Swaps in a nanobody designed against a DUF433 domain-containing protein

The starting design was a 115-residue nanobody modelled against a DUF433 domain-containing protein from Cyanophyceae. Every structure and binding outcome here was computed, and none was measured.

Target sequence: MVQATEHLYIVKDEHILGGEPIIKGTRTSVRAIVETWRMGVSPEEIPQGLPHLTLAQVFDALSYYSDHQDEINAYIERNRIPDELIDPLVRDL

Starting nanobody: QLQLVESGGGLVQAGGSMRLSCAASRNFDPPLKGWHRQAPGKQRELVAKIFNGTTSYADSVKGRFTISRDNTKNTVYLQMNSLKVEDTAVYYCAALNLDEASFYWGQGTQVTVSS

The two are predicted to dock like this:
């Protein structure tokens, strides 16, 4: 089931990325847009690397993030590999 | 099911050099790829990136580090020269996978620079 948000282009679909906020009609998450932007790629540049997106959709994703920072930051942290790469022997000490 | 695997880390003396590799598990030419690092007690920070063929670097590593790629091996490299103790961190590669519209991280490789 697709669930609308207060942002025109941002929806949640339980079948896509576990219901993460995505750009409507795509599988591109707000999280992916935010992480790309945090790597120093400007909003105007993002469609050059994600050509299925319009600038309006990119700005709407960043606007959603501005309204829902805790939610999106939580998805960002879940997507990162935790410190489980610490040597298992050291971890057990 | 894209996997990114870093290698090449270890112990090195200050002033030394080291090359990190990030291998992708399948054919891989993402528009955005890069290296981040996280020192103990600090936030993960961007070190270097390639976006649509254009490279850029954090000020702290400019002139010392070089990011590059080899699409024939599906590999991204970070050549680190003139290493300093403050470069000690876990280094992570990251990429935006256009086909899956997902942002991926590797497991990380430890770099320890001793004085």
């Amino acid at each position: 089931m697709v669930q609308a948000t207060e942002h025109l282009y941002i929806v949640k679909d339980e079948h896509i990325l576990g219901g993460e906020p995505i750009i409507k009609g795509t599988r591109t998450s707000v999280r992916a847009i935010v992480e790309t932007w945090r790597m120093g790629v400007s909003p105007e540049e993002i469609p050059q690397g994600l050509p299925h997106l319009t600038l309006a959709q990119v700005f709407d994703a960043l606007s959603y993030y501005s309204d829902h920072q805790d939610e999106i930051n939580a998805y960002i942290e879940r997507n990162r590999i935790p410190d489980e790469l610490i040597d298992p022997l050291v971890r057990d000490l | 099911q894209l996997q990114l695997v870093e290698s090449g880390g270890g112990l090195v003396q200050a002033g030394g050099s080291m090359r990190l590799s990030c291998a992708a598990s399948r054919n891989f030419d993402p528009p955005l790829k890069g290296w981040h690092r996280q020192a103990p007690g600090k936030q993960r920070e961007l070190v270097a990136k390639i976006f649509n063929g254009t490279t850029s670097y954090a000020d702290s590593v400019k002139g010392r580090f070089t990011i590059s790629r080899d699409n024939t091996k599906n590999t991204v490299y970070l050549q680190m020269n003139s290493l300093k103790v403050e470069d000690t961190a876990v280094y992570y590669c990251a990429a935006l996978n256009l086909d899956e519209a997902s942002f991926y991280w590797g497991q990380g490789t430890q770099v320890t620079v001793s004085s």

Residues are numbered sequentially along each chain, not by an antibody scheme. The binder gathered Leu32, His36, Leu46, Lys49 and Phe103 around target Met39. Its Phe51 lay against target Val41, Glu45 and Gly49, while its CDR3 loop reached target Arg27, Thr28, Glu35 and Leu50. On the framework, Trp105 rested on target Arg80.

1. The first mutant carried S102D, at a CDR3 serine that grazed target Leu17. Swapping in aspartate was predicted to give a stronger binder. Asp102 formed a salt bridge with target Arg31, the likely source of the gain, and this mutant became the baseline.

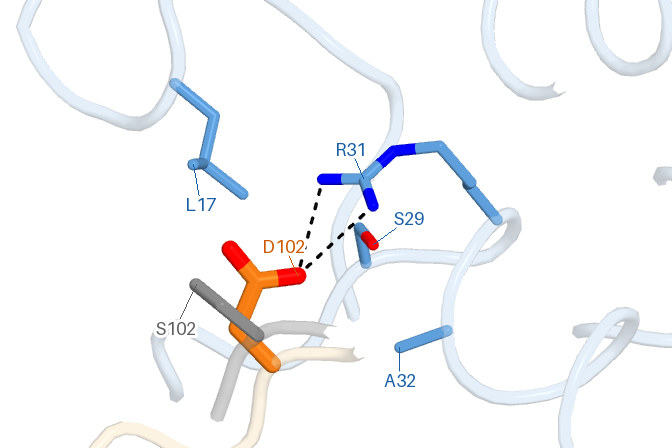
S102D beside target Leu17, Ser29, Arg31 and Ala32, with the old side chain gray, the new one orange and the target's residues blue. These views use one predicted model apiece and draw its polar contacts as dashes; some don't hold up in repeat predictions, and the text doesn't count them.

2. This mutant combined N52Y in CDR2 with L96G and F103R in CDR3. Asn52 had brushed target Gln48 and Gly49, and Leu96 had rested on target Leu50. Phe103 had contacted target Ala32, Glu35 and Met39, with a backbone hydrogen bond to Asn79. On this prediction, the swaps made binding far weaker. The mutant could not be placed reliably on the target. Losing two hydrophobic side chains was a plausible cause, though no swap was isolated.

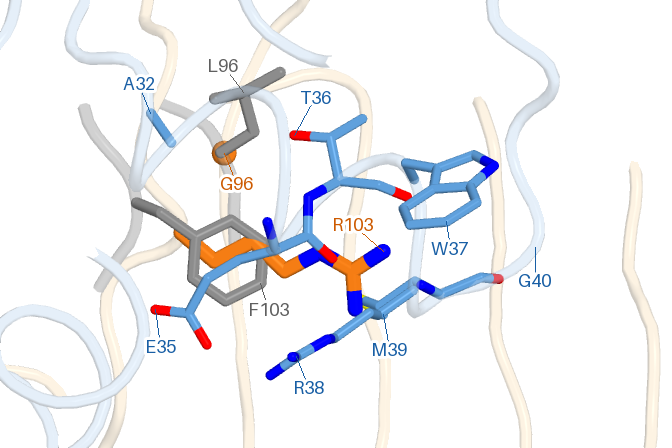
F103R and L96G laid onto the earlier pose, near target Ala32, Glu35, Thr36 and Met39.

3. L32Q replaced a CDR1 leucine that sat against target Thr36, Met39 and Val41. For this mutant, predicted affinity fell far below the baseline. No dependable bound arrangement emerged, which suggested that this largely nonpolar patch accommodated a polar amide poorly.

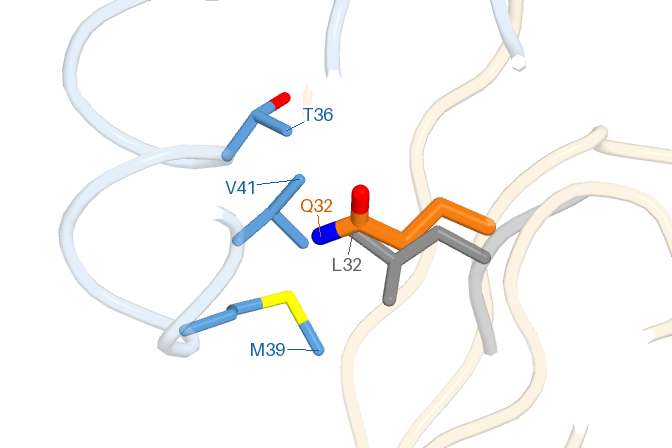
L32Q with target Thr36, Met39 and Val41.

4. A101G removed a CDR3 methyl group at a position touching target Thr28. The model expected binding to hold, and the baseline was kept. Gly101 made a backbone-to-backbone hydrogen bond with target Ser29, which may have offset the lost packing.

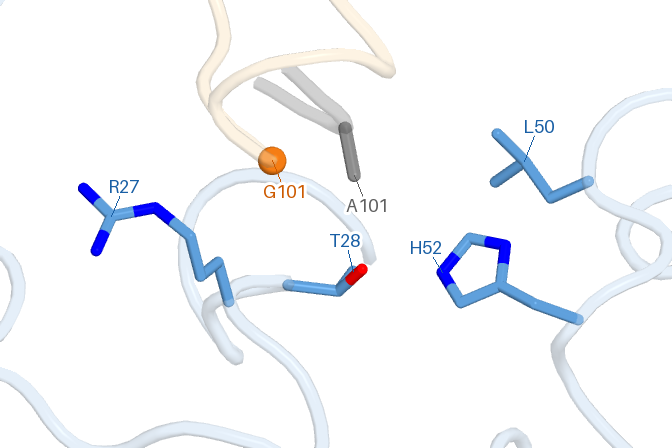
A101G with target Arg27, Thr28, Leu50 and His52.

5. L32R, K49Y and L98R changed one residue in each CDR. Leu32 had covered target Thr36, Met39 and Val41, Lys49 had lain along target Met39 and hydrogen-bonded to its backbone, and Leu98 had met target Leu50. Checked in silico, the mutant looked like a large downgrade. Its position on the target was uncertain. Placing charges against nonpolar side chains probably hurt, consistent with L32Q, but the three effects could not be separated.

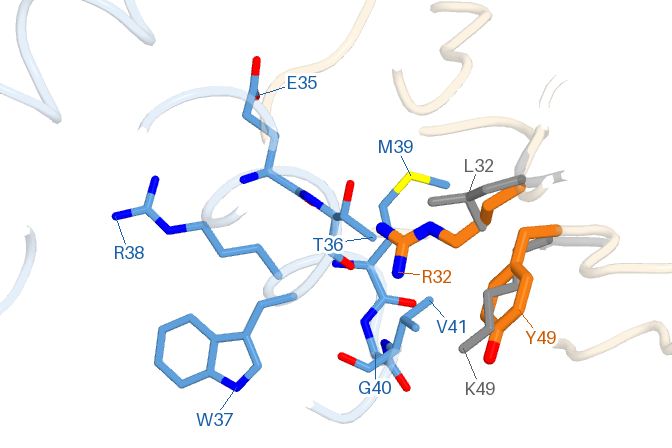
K49Y and L32R laid onto the earlier pose, near target Thr36, Met39, Gly40 and Val41.

6. L98E, E100D and F103L all lay in CDR3. Leu98 had contacted target Leu50, Glu100 had skimmed target Arg27, and Phe103 had spanned target Ala32, Glu35 and Met39. The modelled interface after these swaps was plausibly less stable. Glu98 found no lasting partner, and Asp100 still only skimmed Arg27. Leu103 kept Glu35 and the backbone bond to target Asn79 but lost Ala32 and Met39, while binder Leu32 lost target Val41. Reduced hydrophobic coverage was the likely cost.

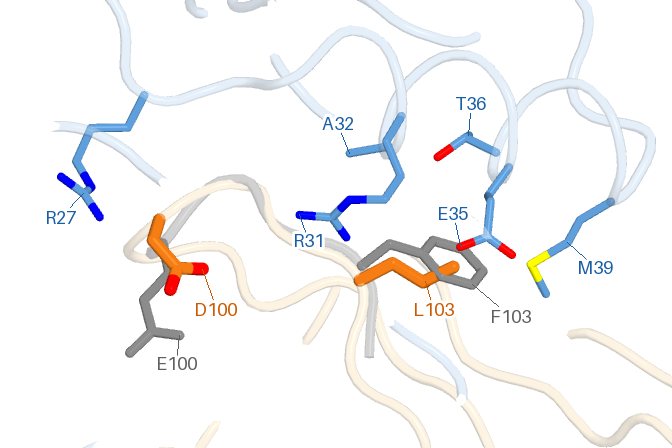
F103L and E100D with target Arg27, Ala32, Glu35 and Met39.

7. L98H, A101H and F103Y altered the CDR3 residues facing, respectively, target Leu50, Thr28 and the helix bearing Ala32, Glu35 and Met39. Swapping them in was predicted to leave a far weaker binder. His98 kept Leu50 and hydrogen-bonded to target Thr36. His101 lay against target Leu17, Arg27 and Thr28 and bonded to the Arg27 backbone. Tyr103, however, lost target Ala32 and Asn79, and binder Arg44 no longer rested on target Arg80. The added bulk may have shifted the loop at a cost the new bonds could not repay.

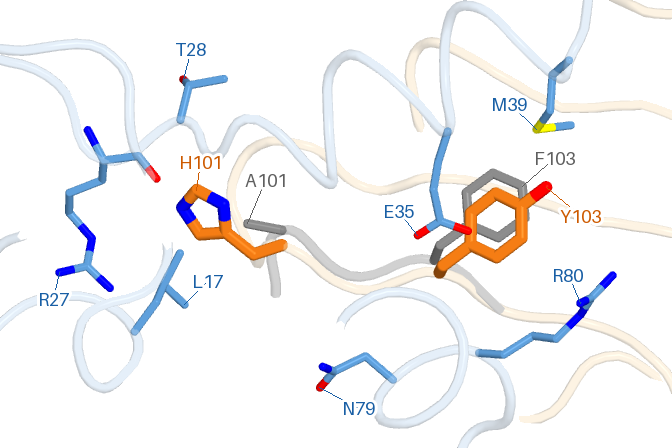
A101H and F103Y near target Leu17, Arg27, Thr28, Glu35 and Met39, with the old binder laid onto the new pose.

8. E100D alone shortened the acidic CDR3 side chain that lightly touched target Arg27. On this prediction, the swap made binding far stronger, and it entered the baseline. Asp100 touched Arg27 just as lightly, so the contacts did not explain the gain. The result suggested that the accompanying swaps in mutant 6 had masked a useful change.

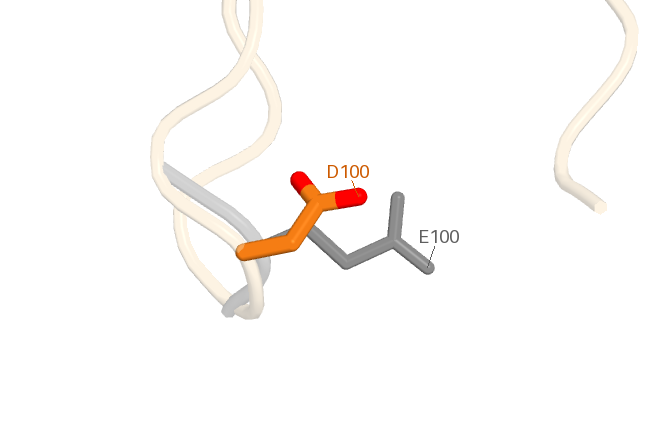
E100D, with no target residue close enough to be drawn.

9. D99R, A101G and F103L were combined in CDR3. Asp99 had no regular target partner, Ala101 had touched target Thr28, and Phe103 had covered target Ala32, Glu35 and Met39. Computed affinity fell steeply relative to the baseline. Arg99 found no partner either, Gly101 made only glancing contacts, and Leu103 lost Met39. Binder Leu32 again lost target Val41, and binder Lys49 lost a hydrogen bond to the backbone of target Gly40. Since A101G had been neutral earlier, the smaller residue at 103 and the charge reversal at 99 were the likelier causes.

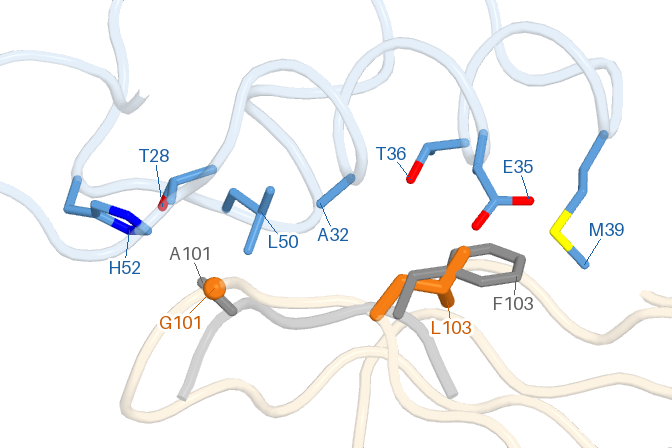
F103L and A101G with target Thr28, Ala32, Glu35, Met39 and Leu50.

10. F103I changed only the CDR3 phenylalanine lying across target Ala32, Glu35 and Met39. The model expected binding to fall sharply. Ile103 retained Ala32 and the backbone bond to target Asn79 but lost Glu35 and Met39, and the bond from binder Lys49 to target Gly40 disappeared. A shorter, branched side chain apparently could not span the helix as the flat ring had.

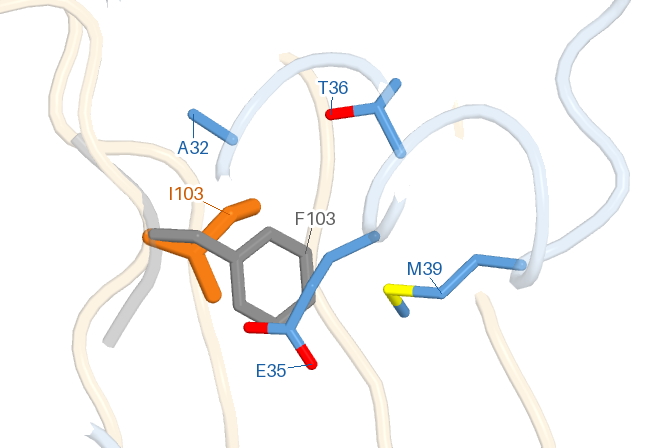
F103I with target Ala32, Glu35, Thr36 and Met39.

11. F51E put an acid in place of the CDR2 ring resting on target Val41, Glu45 and Gly49. Checked in silico, it looked like a downgrade. Glu51 packed only against Val41 and sat near the like-charged Glu45, while binder Lys49 lost its packing against target Met39. Repulsion and a smaller contact surface probably both contributed.

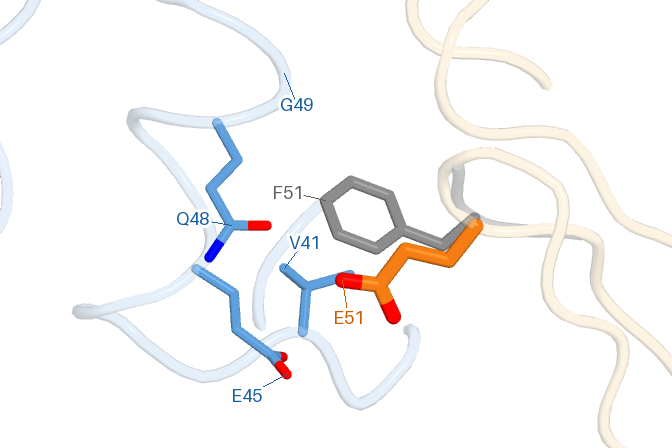
F51E with target Val41, Glu45, Gln48 and Gly49.

12. F51W enlarged the same ring over target Val41, Glu45 and Gly49. The modelled interface was plausibly as stable as before, and the baseline kept phenylalanine. Trp51 preserved those contacts and added target Ile46. Either aromatic side chain seemed to cover the patch adequately, with no evident reward for extra reach.

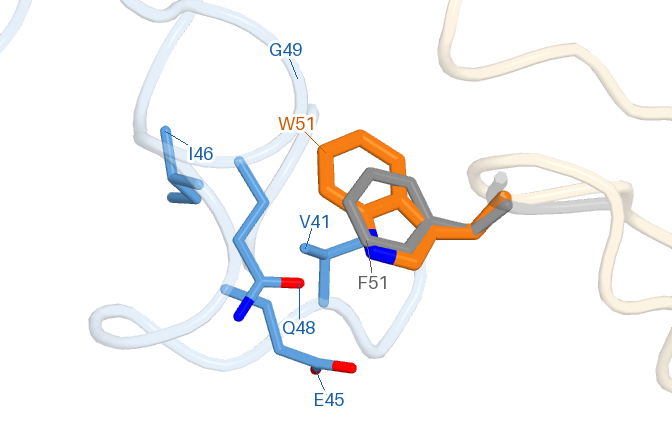
F51W with target Val41, Glu45, Ile46 and Gly49.

13. D99E lengthened a CDR3 acid that had no persistent contact with the target. Swapping in glutamate was predicted to leave an about equally good binder, and it was not carried forward. Glu99 also lacked a partner, so a swap that preserved charge presumably changed little.

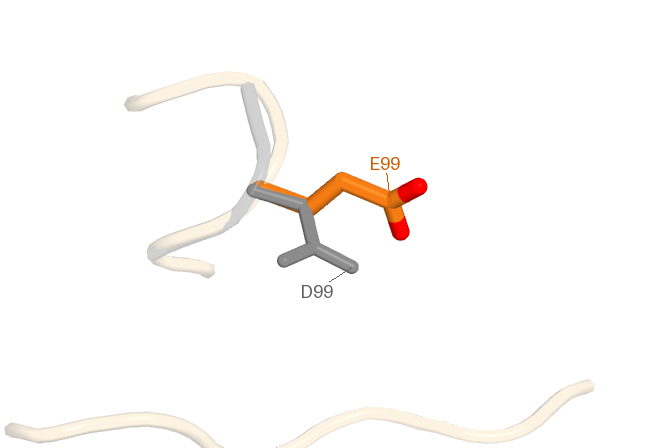
D99E, with no target residue near enough to be shown.

14. K33V in CDR1 came with N52L and G53E in CDR2. Lys33 had grazed target Met39, Asn52 had brushed target Gln48 and Gly49, and Gly53 had made no lasting contact. On this prediction, the swaps made binding stronger, and all three joined the baseline. Leu52 settled against Gln48, whereas Val33 still only grazed Met39 and Glu53 remained unengaged. The firmer packing may have helped, but the gain could not be assigned to one swap.

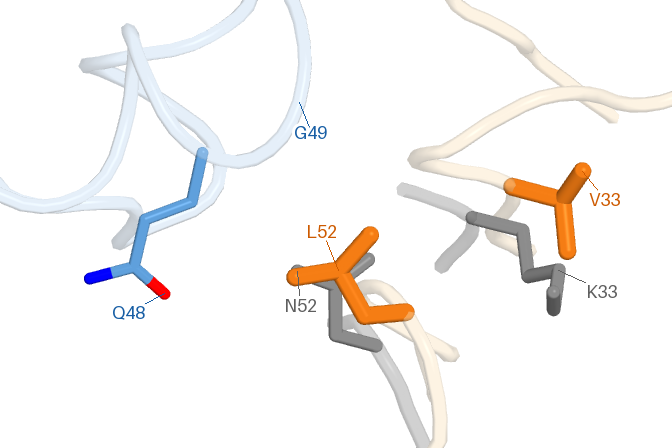
N52L and K33V with target Gln48 and Gly49.

15. L52Q in CDR2, with L96Q and F103H in CDR3, made three side chains more polar. Leu52 had contacted target Gln48, Leu96 target Leu50, and Phe103 target Ala32, Glu35 and Met39. For this mutant, predicted affinity dropped far below the baseline. Gln52 moved to target Gly49, Gln96 and His103 both hydrogen-bonded to target Thr36, and His103 bonded to the Ala32 backbone but lost Met39. Binder Lys49 and Trp105 lost their bonds to target Gly40 and Glu35, respectively, and binder Asp102 came near the like charge of Glu35. The new polar contacts apparently did not make up for these disruptions.

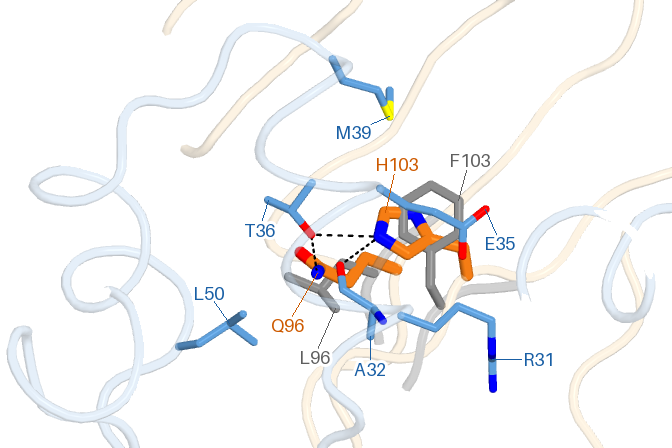
F103H and L96Q with target Ala32, Glu35, Thr36, Met39 and Leu50.

16. D102I replaced the CDR3 aspartate that formed a salt bridge with target Arg31. The computed interface was plausibly less stable, and aspartate was retained. Ile102 leaned on target Leu17 instead. With both serine and isoleucine faring worse than aspartate, the charge pair was probably what mattered here.

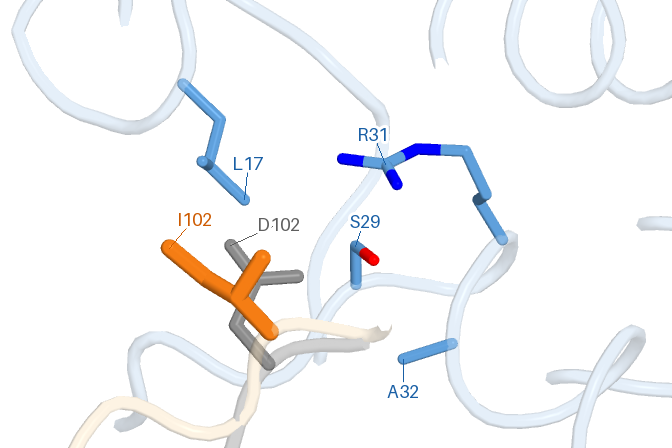
D102I with target Leu17, Ser29, Arg31 and Ala32.

The best design overall was mutant 14, which carried K33V, N52L, G53E, E100D and S102D. It was predicted to bind far better than the start, and its interface was modelled with confidence.

Final nanobody: QLQLVESGGGLVQAGGSMRLSCAASRNFDPPLVGWHRQAPGKQRELVAKIFLETTSYADSVKGRFTISRDNTKNTVYLQMNSLKVEDTAVYYCAALNLDDADFYWGQGTQVTVSS

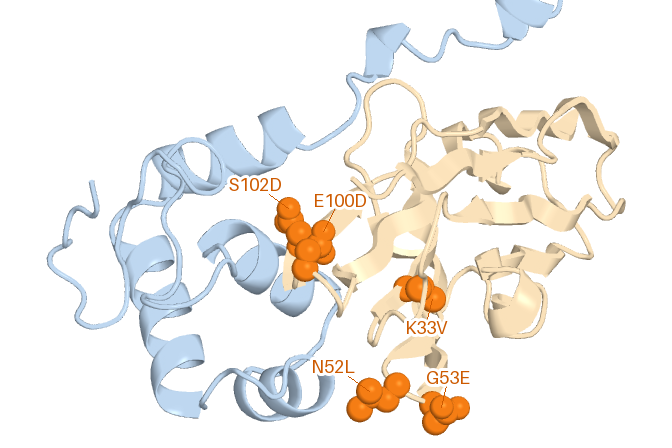
The whole final complex, with the target pale blue, the binder pale orange and the side chains that differ from the start as orange spheres.

The predictions favored a binder that enclosed target Met39 and covered nearby Val41 and Leu50 with nonpolar side chains. Single swaps supported leucine at binder position 32, phenylalanine at 103 and an aromatic ring, phenylalanine or tryptophan, at 51. Binder Leu96 and Leu98 on target Leu50, and binder Lys49 on the backbone of target Met39 and Gly40, also appeared worth keeping, although they were changed only in combinations.

Around that core, the predictions favored aspartate at binder position 102, paired with target Arg31, and aspartate at 100, for reasons the contacts did not reveal. Binder Val33, Leu52 and Glu53 were favored as a set, and conservative swaps at 99 and 101 were tolerated. The predictions argued against placing an acid beside target Glu45, giving up the binder's Phe103 ring, or trading hydrophobic coverage for extra hydrogen bonds.